User: A tryptophan sits on a strand of my target, the ribosomal silencing factor RsfS from Micrococcaceae. I have an 87-residue helical minibinder to go with it.

Target: MAITELVLSELRTAASAAADKLATNIVGLDVGERLGITDAFLVCSAPSERQIGAIVDEVERQLKEQHDSSPLRREGRGSGTWVLLDYGHMVVHVQHEEERAVYGLDRLYADVAKVDLQLPAEQ

Starting binder: DEEEELERLAEELRAELGDLDEEEFRERAASVFELLNRIISRALEENGDEETRERLRRLEISFLRALRRIVREFRRAERRRRRRRRR

Predicted starting complex, target first:
């Protein structure tokens, strides 16, 4: 396994936060073996800039609360339809559904392993 | 050599945004990023110390940032083409 248990735990926290705000197509990508630079991407989408902002806020809140983790960099936060949160060993991407259809990171990295995000089932 | 190819592909993509349909754009953007990823991987094989890893991480994030801008510009160009077709 290329990613550490700490990164996996943070990735799962971020995925759960995104799901709490109804993000769609939430995918974890184990990119560390391919790239070696960052260990994982989390990619998810939403249909509006408002919902993207809500997802980003909740992701940041839960990572700070549960892991004392804050992003090193943010891109697109103000009025973006694609927000990038750089946590060092993990990068979170929240994209508008229309932009994800044009350019999907999961398609670029289709050959890497997907992470078991342990997202809760409805029941 | 791969770096020269990366620059060429990126320049061609930016110059042609107004003429590409969605699938063409996707294929071209994917090619650029795949080449970047191979360049980064090779650099790490040659020197994997932490200082080099941090520099390459910054480069990758910077490239993802640039991609975000290119995607936005593609959508603007696509919207202009739709307006032109409608009148």
């Amino acid at each position: 396994m290329a990613i550490t248990e700490l990164v996996l735990s943070e990735l799962r926290t971020a995925a759960s936060a995104a799901a709490d705000k109804l993000a769609t197509n939430i995918v974890g990508l184990d990119v560390g073996e391919r790239l070696g630079i960052t260990d994982a991407f989390l990619v998810c989408s939403a249909p509006s800039e408002r919902q993207i902002g809500a997802i980003v806020d909740e992701v940041e809140r839960q990572l700070k609360e549960q892991h004392d983790s804050s992003p090193l960099r943010r891109e697109g936060r103000g009025s973006g339809t694609w927000v990038l949160l750089d946590y060092g060993h993990m990068v979170v991407h929240v994209q508008h559904e229309e932009e994800r259809a044009v350019y999907g990171l999961d398609r670029l990295y289709a050959d890497v392993a997907k992470v078991d995000l342990q997202l809760p089932a409805e029941q | 050599d791969e770096e020269e190819e990366l620059e060429r592909l990126a320049e061609e993509l930016r110059a042609e945004l107004g003429d590409l349909d969605e699938e063409e754009f996707r294929e071209r953007a994917a090619s650029v990023f795949e080449l970047l990823n191979r360049i980064i991987s090779r650099a790490l094989e040659e020197n994997g110390d932490e200082e080099t890893r941090e520099r390459l991480r910054r480069l990758e994030i910077s490239f993802l940032r640039a991609l975000r801008r290119i995607v936005r510009e593609f959508r603007r160009a696509e919207r202009r083409r739709r307006r032109r077709r409608r009148r």

What are your answers based on?

Model: All structures and outcomes here come from computed predictions, with no affinity measured. Each variant is compared with the current lead, initially the starting binder, which has no reliable placement on the target. Mutated residues are the binder's, and the partners they touch are the target's.

User: What do glutamate in place of Leu56 and valine in place of Arg58, both in helix 3, do to the interaction?

Model: Nothing notable is predicted. The placement stays uncertain, so there are no contacts to interpret, and the starting binder remains the current lead.

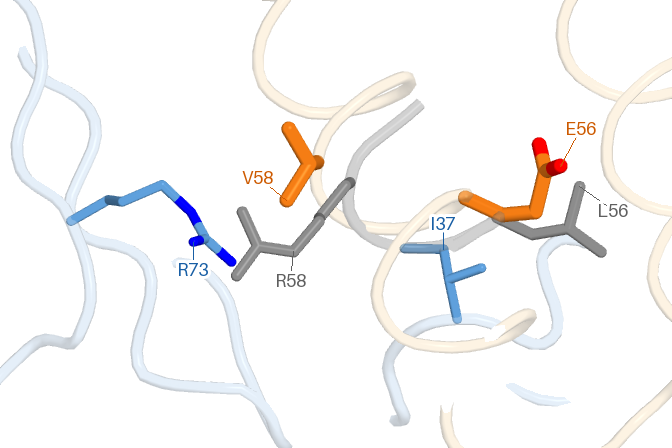
Glutamate in place of Leu56 and valine in place of Arg58 near target Ile37 and Arg73, with old side chains gray, new ones orange and target residues blue. Dashes in these pictures mark polar contacts in a single prediction; a bond that most other predictions lack is treated as absent in the text.

User: How does glycine in place of Val71, also in helix 3 and without known contacts, affect binding strength?

Model: Predicted strength decreases, so the mutation is dropped. Glycine can destabilize a helix, but without a dependable pose that is a guess.

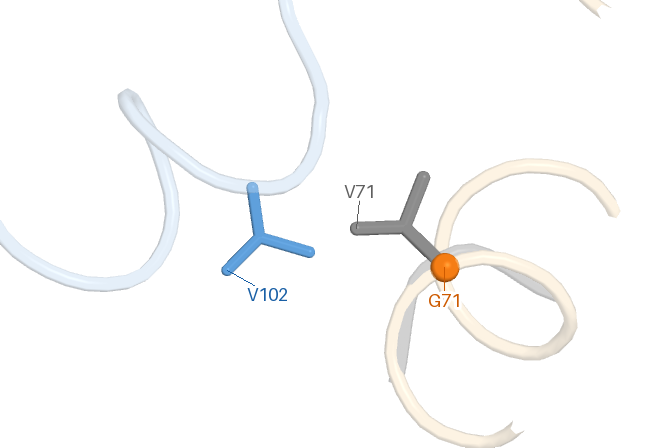
Glycine in place of Val71 near target Val102, with the old binder overlaid on the new pose.

User: Is binding worse or better with glycine in place of Ser41 in helix 2, plus alanine in place of Arg65 and lysine in place of Leu67 in helix 3?

Model: Worse, by prediction. Neither version settles on the target, so contacts cannot explain it. The starting binder stays.

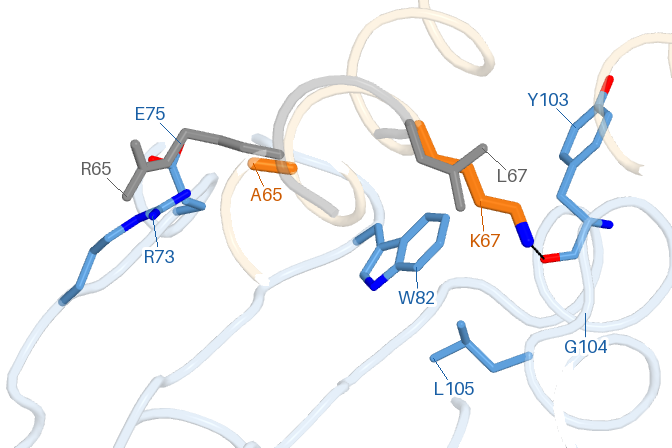
Lysine in place of Leu67 and alanine in place of Arg65 near target Glu75, Trp82 and Tyr103.

User: What is the expected effect of glutamine in place of Ala30 in helix 2 and methionine in place of Glu60 in helix 3?

Model: They are expected to enhance binding, and the variant becomes the current lead. A credible pose appears, with Gln30 against target Leu108 and Met60 against Ile37 and Phe41. Trading a charge for a greasy side chain plausibly suits that hydrophobic patch, though neither mutation is tested alone.

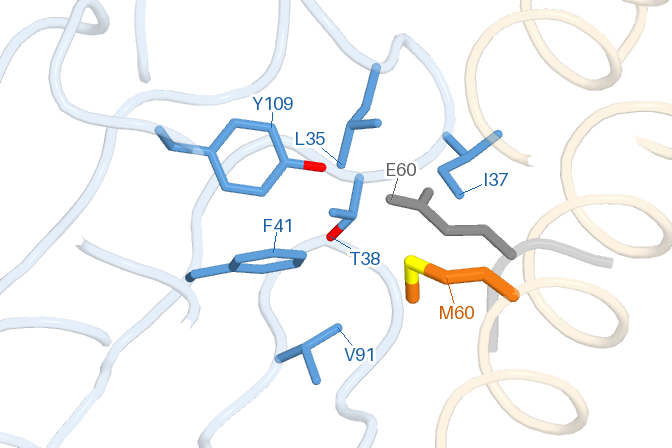
Methionine in place of Glu60 near target Ile37 and Phe41.

User: Arg57, in helix 3, forms a salt bridge with target Asp86, hydrogen-bonds to the Ile37 backbone and lies against Ile37 and Gly88, close to the like-charged Arg73. Verdict on glutamine in place of Arg57?

Model: Detrimental in the model, and not kept. Glutamine hydrogen-bonds to Asp86 and the Gly88 backbone, but being neutral it cannot form the salt bridge, which probably matters. The binder's Glu54 also loses its salt bridge to Arg73, and Met60 leaves Phe41.

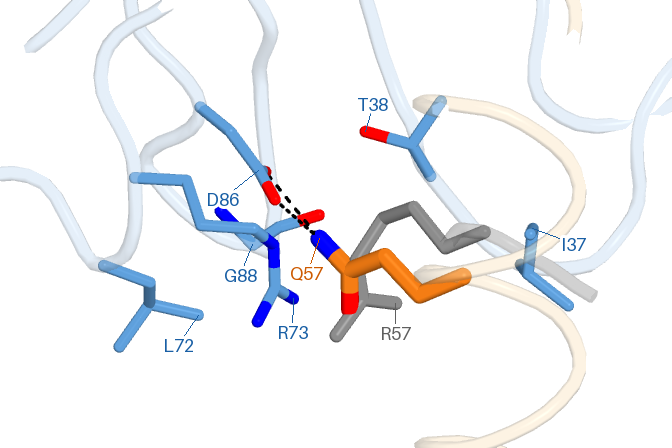
Glutamine in place of Arg57 near target Ile37, Asp86 and Gly88.

User: Does threonine in place of Arg57, with those same partners at stake, compromise binding?

Model: Yes, predicted binding is severely compromised, and the pose becomes unreliable. Threonine presumably lacks both the charge and the reach to link Asp86 with the Ile37 loop. Arginine stays.

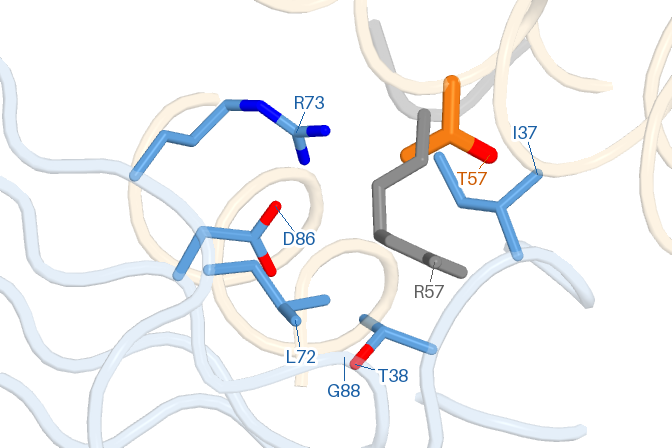
Threonine in place of Arg57 near target Ile37 and Asp86, with the variant overlaid on the earlier pose.

User: Phe33, in helix 2, rests on target Leu108 and Tyr109. Arg75, in helix 3, touches Val102 and pairs with Glu98. What do isoleucine in place of Phe33 and histidine in place of Arg75 do to the interaction?

Model: They loosen the modelled interaction and are discarded. Ile33 retains only Leu108, while His75 touches Glu98 without a salt bridge. The binder's Arg26 and Ala29 also lose contacts around Val102 and Tyr103. Lost packing or lost charge could be responsible.

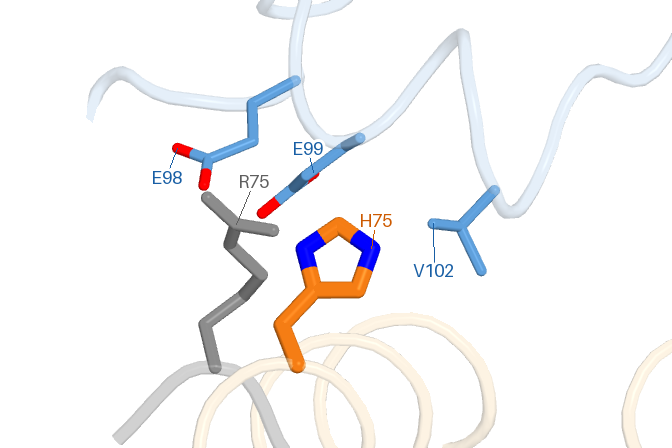
Histidine in place of Arg75 near target Glu98, Glu99 and Val102.

User: Along helix 3, Arg65 forms a salt bridge with target Glu75, Arg68 leans on Trp82, and Arg72 grazes Thr81 and Glu99. How is binding strength affected by alanine in place of Arg65, glycine in place of Arg68 and glutamate in place of Arg72?

Model: Computed strength increases, and all three carry forward. Ala65 still touches Glu75, Gly68 brushes Thr81 and Tyr103, and Glu72 sits near the like-charged Glu49. Those contacts explain little, but the binder's Leu64 now reaches Trp82, Ile61 reaches Val91 and Phe33 reaches Leu105. Shedding bulky arginines may let the helices seat more closely.

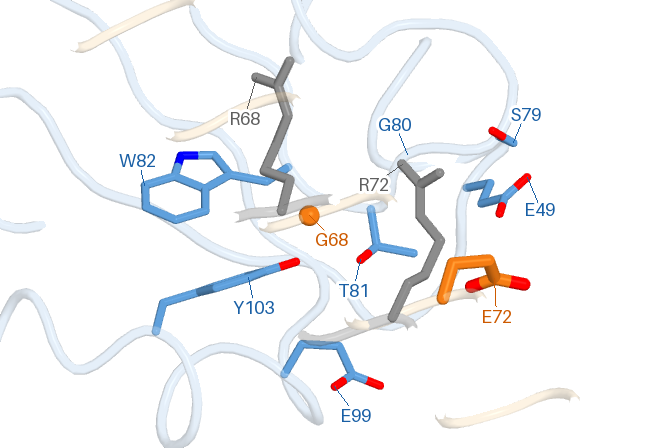
Glycine in place of Arg68 and glutamate in place of Arg72 near target Glu49, Thr81 and Trp82.

User: Leu64, in helix 3, sits on target Trp82 and Leu84. Is binding worse or better with methionine in place of Leu64?

Model: Better, according to the prediction, making this the current lead. Methionine keeps both partners, while the binder's Phe33 gains Trp82 and Glu72 gains Thr81. An unbranched, flexible side chain probably fits more easily against the broad tryptophan ring.

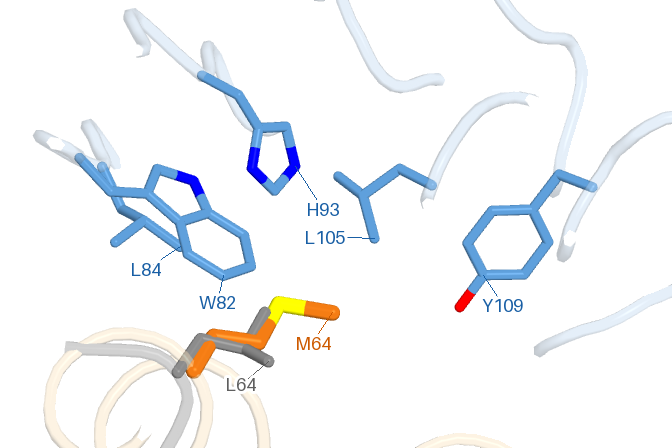
Methionine in place of Leu64 near target Trp82 and Leu84.

User: Phe33 now touches target Trp82, Tyr103, Leu105 and Leu108, and Arg57 still links Asp86 to Ile37. What should I expect from arginine in place of Phe33 with phenylalanine in place of Arg57?

Model: They are expected to diminish binding sharply, leaving no trustworthy pose, and are rejected. One puts a charge into a hydrophobic patch and the other removes the charge facing Asp86. Either might be enough.

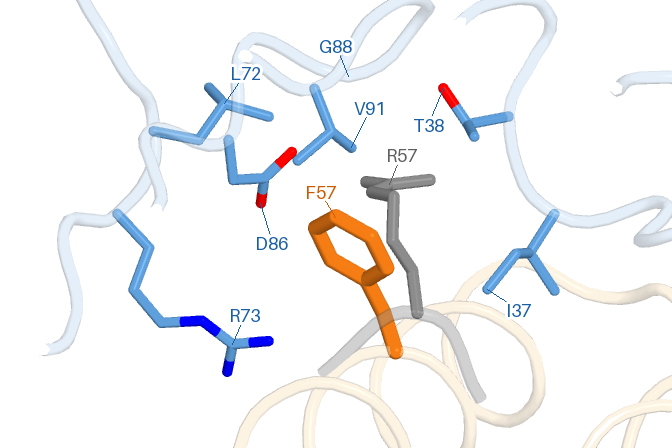
Phenylalanine in place of Arg57 near target Ile37, Arg73 and Asp86.

User: Glu22, in helix 2, touches target Val102, Ala65 touches Glu75, and Gly68 skims Thr81, Trp82 and Tyr103. Verdict on serine in place of Glu22, histidine in place of Ala65 and threonine in place of Gly68?

Model: Strongly detrimental, by prediction, so the current lead stands. Ser22 has no stable partner, His65 moves to Gly76, and Thr68 presses on Trp82 and Tyr103. The binder's Val71 loses Glu99. Added bulk may prop helix 3 away, though the loss at position 22 could contribute.

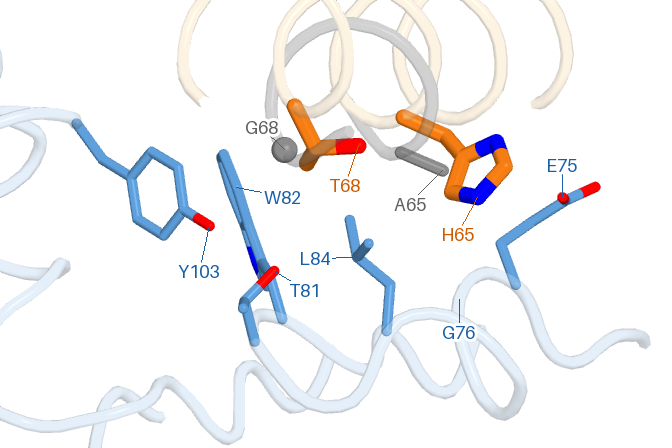
Threonine in place of Gly68 and histidine in place of Ala65 near target Gly76, Trp82 and Tyr103.

User: Gln30 only brushes target Tyr103, Gly104, Arg107 and Leu108. Does threonine in place of Gln30 compromise binding?

Model: No, predicted binding is intact and about the same. Threonine just grazes Arg107, which suggests that such light contacts contribute little in this design. With no gain, glutamine stays.

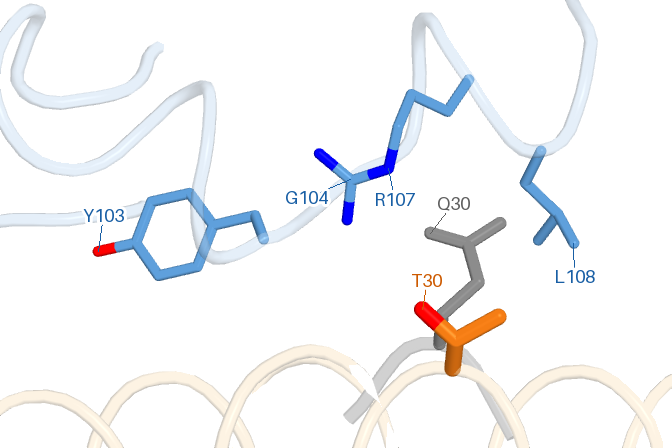
Threonine in place of Gln30 near target Tyr103, Arg107 and Leu108.

User: A helical turn from Arg57 and its Asp86 salt bridge, Ile61 contacts target Glu75, Leu84, Asp86 and Val91. What do tyrosine in place of Arg57 and methionine in place of Ile61 do to the interaction?

Model: They greatly loosen it in the model, which no longer places the binder with confidence. Neither is kept. The result fits a need for positive charge at position 57, although methionine's share is unknown.

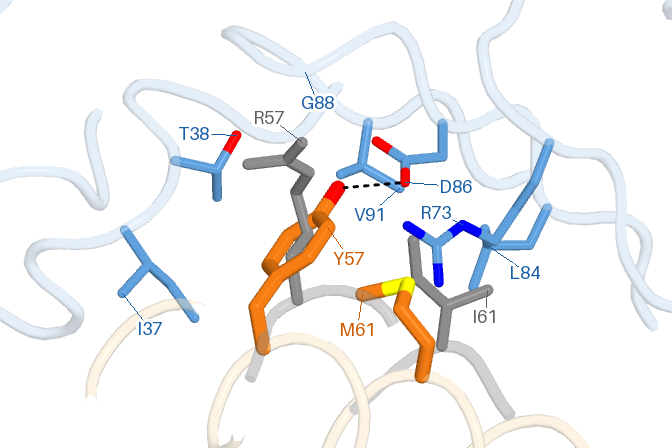
Tyrosine in place of Arg57 and methionine in place of Ile61 near target Leu84, Asp86 and Val91.

User: Ile40, in helix 2, rests on target Ile37, and Met64 on Trp82 and Leu84. How do valine in place of Ile40 and proline in place of Met64 affect binding strength?

Model: Predicted strength falls steeply and the pose becomes uncertain, so both are dropped. Proline is the likelier cause, since it cannot donate the backbone hydrogen bond a helix needs, but the two are not separated.

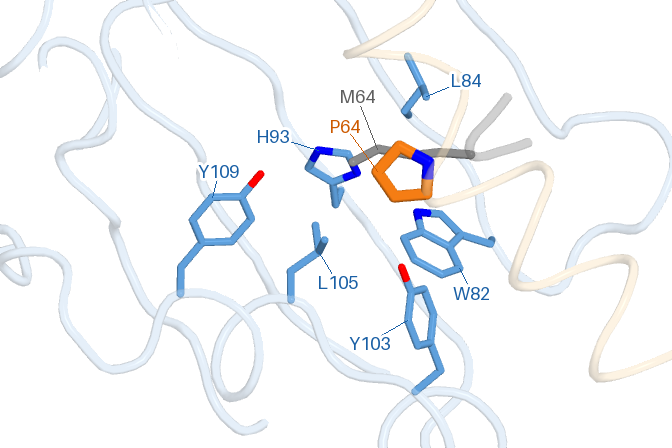
Proline in place of Met64 near target Trp82 and Leu84.

User: Phe33 still lies among target Trp82, Tyr103, Leu105 and Leu108. Is binding worse or better with leucine in place of Phe33?

Model: Better, as computed, and this becomes the current lead. Leucine keeps only Trp82 and Tyr103, but the binder's Gln30 gains a hydrogen bond to the Val102 backbone and Arg57 reaches Val91. A smaller hydrophobic side chain may let its neighbours settle in. Shape could matter too, as the earlier isoleucine variant, which also changed Arg75, fared worse.

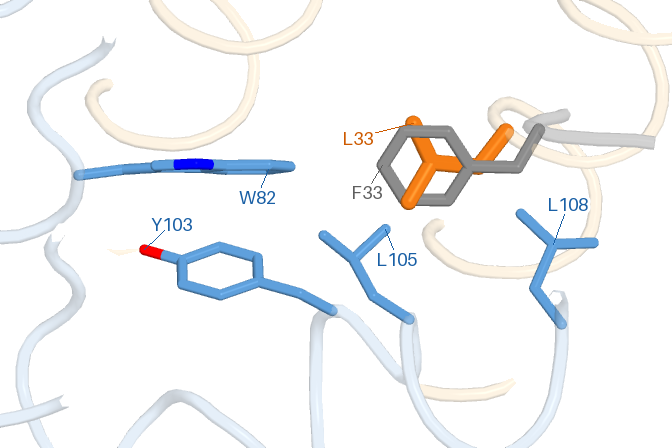
Leucine in place of Phe33 near target Trp82, Tyr103, Leu105 and Leu108.

User: Ala65 touches target Glu75, and Glu72 lightly meets Ser79 and Thr81. What is the expected effect of leucine in place of Ala65 and lysine in place of Glu72?

Model: They are expected to diminish binding and are set aside. Leu65 spreads onto Gly76 and Leu84, and Lys72 hydrogen-bonds to the Ser79 backbone. Despite these and other gains, the binder's Gln30 loses its hydrogen bond, Leu33 leaves Tyr103 and Ile61 leaves Val91. The new contacts may shift the binder at the expense of more useful ones.

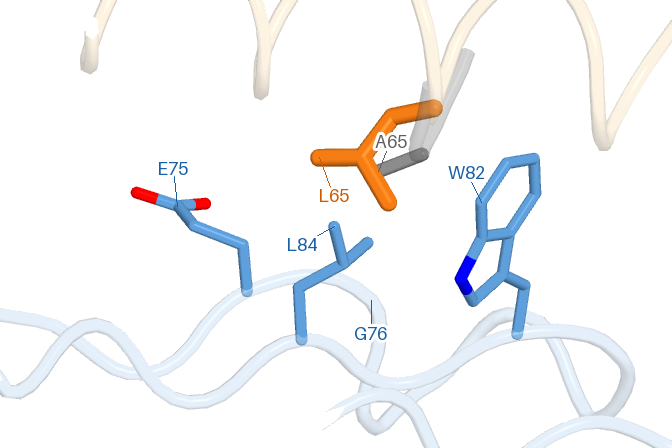
Leucine in place of Ala65 near target Glu75, Gly76 and Leu84.

User: In helix 3, Arg53 hydrogen-bonds to the backbone of target Gly36, and the Gly68 backbone hydrogen-bonds to Thr81. Verdict on histidine in place of Arg53 and serine in place of Gly68?

Model: Heavily detrimental in the prediction, so neither carries forward. His53 only skims Gly36 and Ile37, and Ser68 meets Trp82, with both hydrogen bonds gone. So are those from the binder's Gln30 to Val102 and Asn37 to Tyr109. Even serine may crowd the tryptophan, though histidine's shorter reach could matter as much.

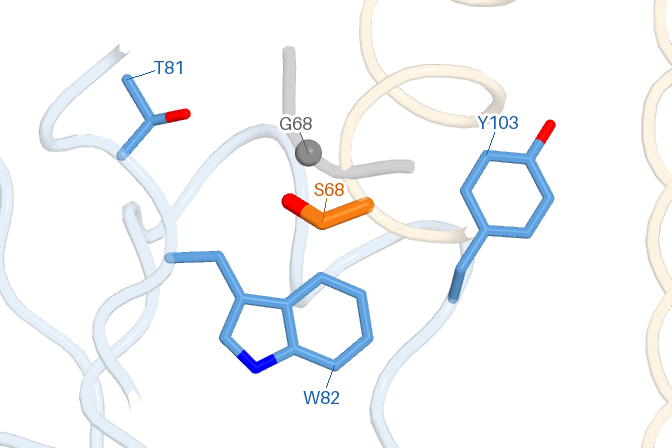
Serine in place of Gly68 near target Thr81, Trp82 and Tyr103.

User: Ile61 contacts target Glu75, Leu84, Asp86 and Val91, while Val71 rests on Glu99 and Tyr103. Do valine in place of Ile61 and glycine in place of Val71 compromise binding?

Model: They don't; they strengthen predicted binding, and both are kept. Val61 retains all but Asp86, and Gly71 merely brushes Tyr103. The binder's Ala29 and Gln30 now pack against Tyr103, and Glu34 against Leu108, so trimming helix 3 may bring helix 2 closer. The same glycine scored worse in the starting binder, so its setting or the accompanying valine probably matters.

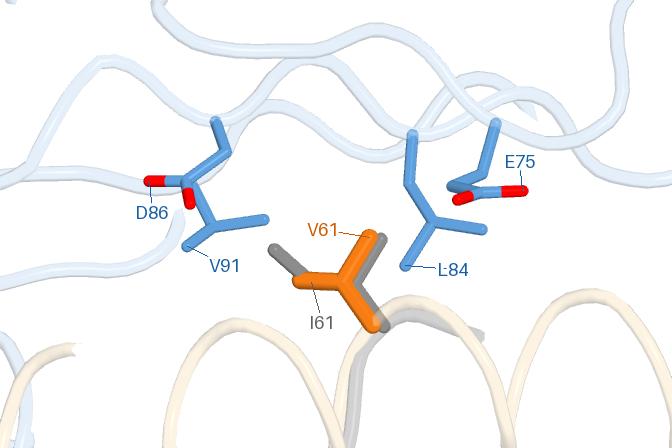
Valine in place of Ile61 near target Glu75, Leu84, Asp86 and Val91.

User: Which design is best overall, and what does this target want?

Model: That last variant, which has a confident modelled interface and is predicted to bind far better than the start.

Final binder: DEEEELERLAEELRAELGDLDEEEFRERAQSVLELLNRIISRALEENGDEETRERLRRLMVSFMAALGRIGEEFRRAERRRRRRRRR

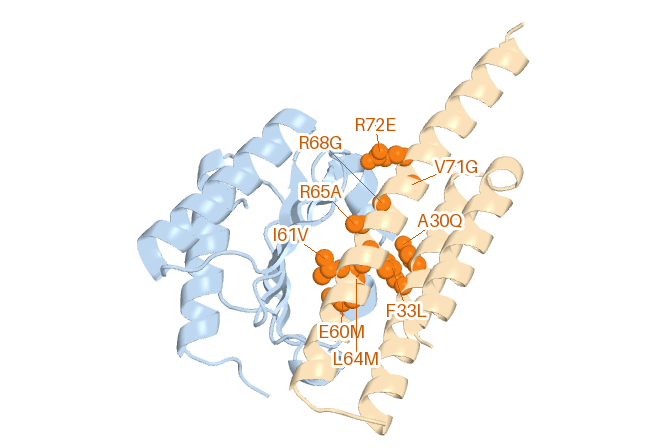
The whole final complex, with the target pale blue, the binder pale orange and side chains that differ from the start as orange spheres.

The predictions favor a hydrophobic core with flexible, moderately sized side chains. The binder's Met60 covers target Ile37 and Phe41, Val61 meets Leu84 and Val91, Met64 lies on Trp82 and Leu84, and Leu33 sits against Tyr103. Of these, only Met64 and Leu33 are supported by single mutations.

They also favor a long, positive side chain at binder position 57, where arginine links Asp86 to the Ile37 backbone. Around the edge, the binder's Glu54 pairs with Arg73 and Arg75 with Glu99, while Gln30, Asn37 and Glu72 hydrogen-bond to the Ala101 and Val102 backbone, Tyr109 and the Ser79 loop, respectively. Small residues appear to suit positions 65 and 68, although that evidence comes from combined mutations.

The predictions argue most clearly against replacing Arg57. More tentatively, they argue against charge at position 33, proline within helix 3, and added bulk where that helix passes target Glu75 and Trp82.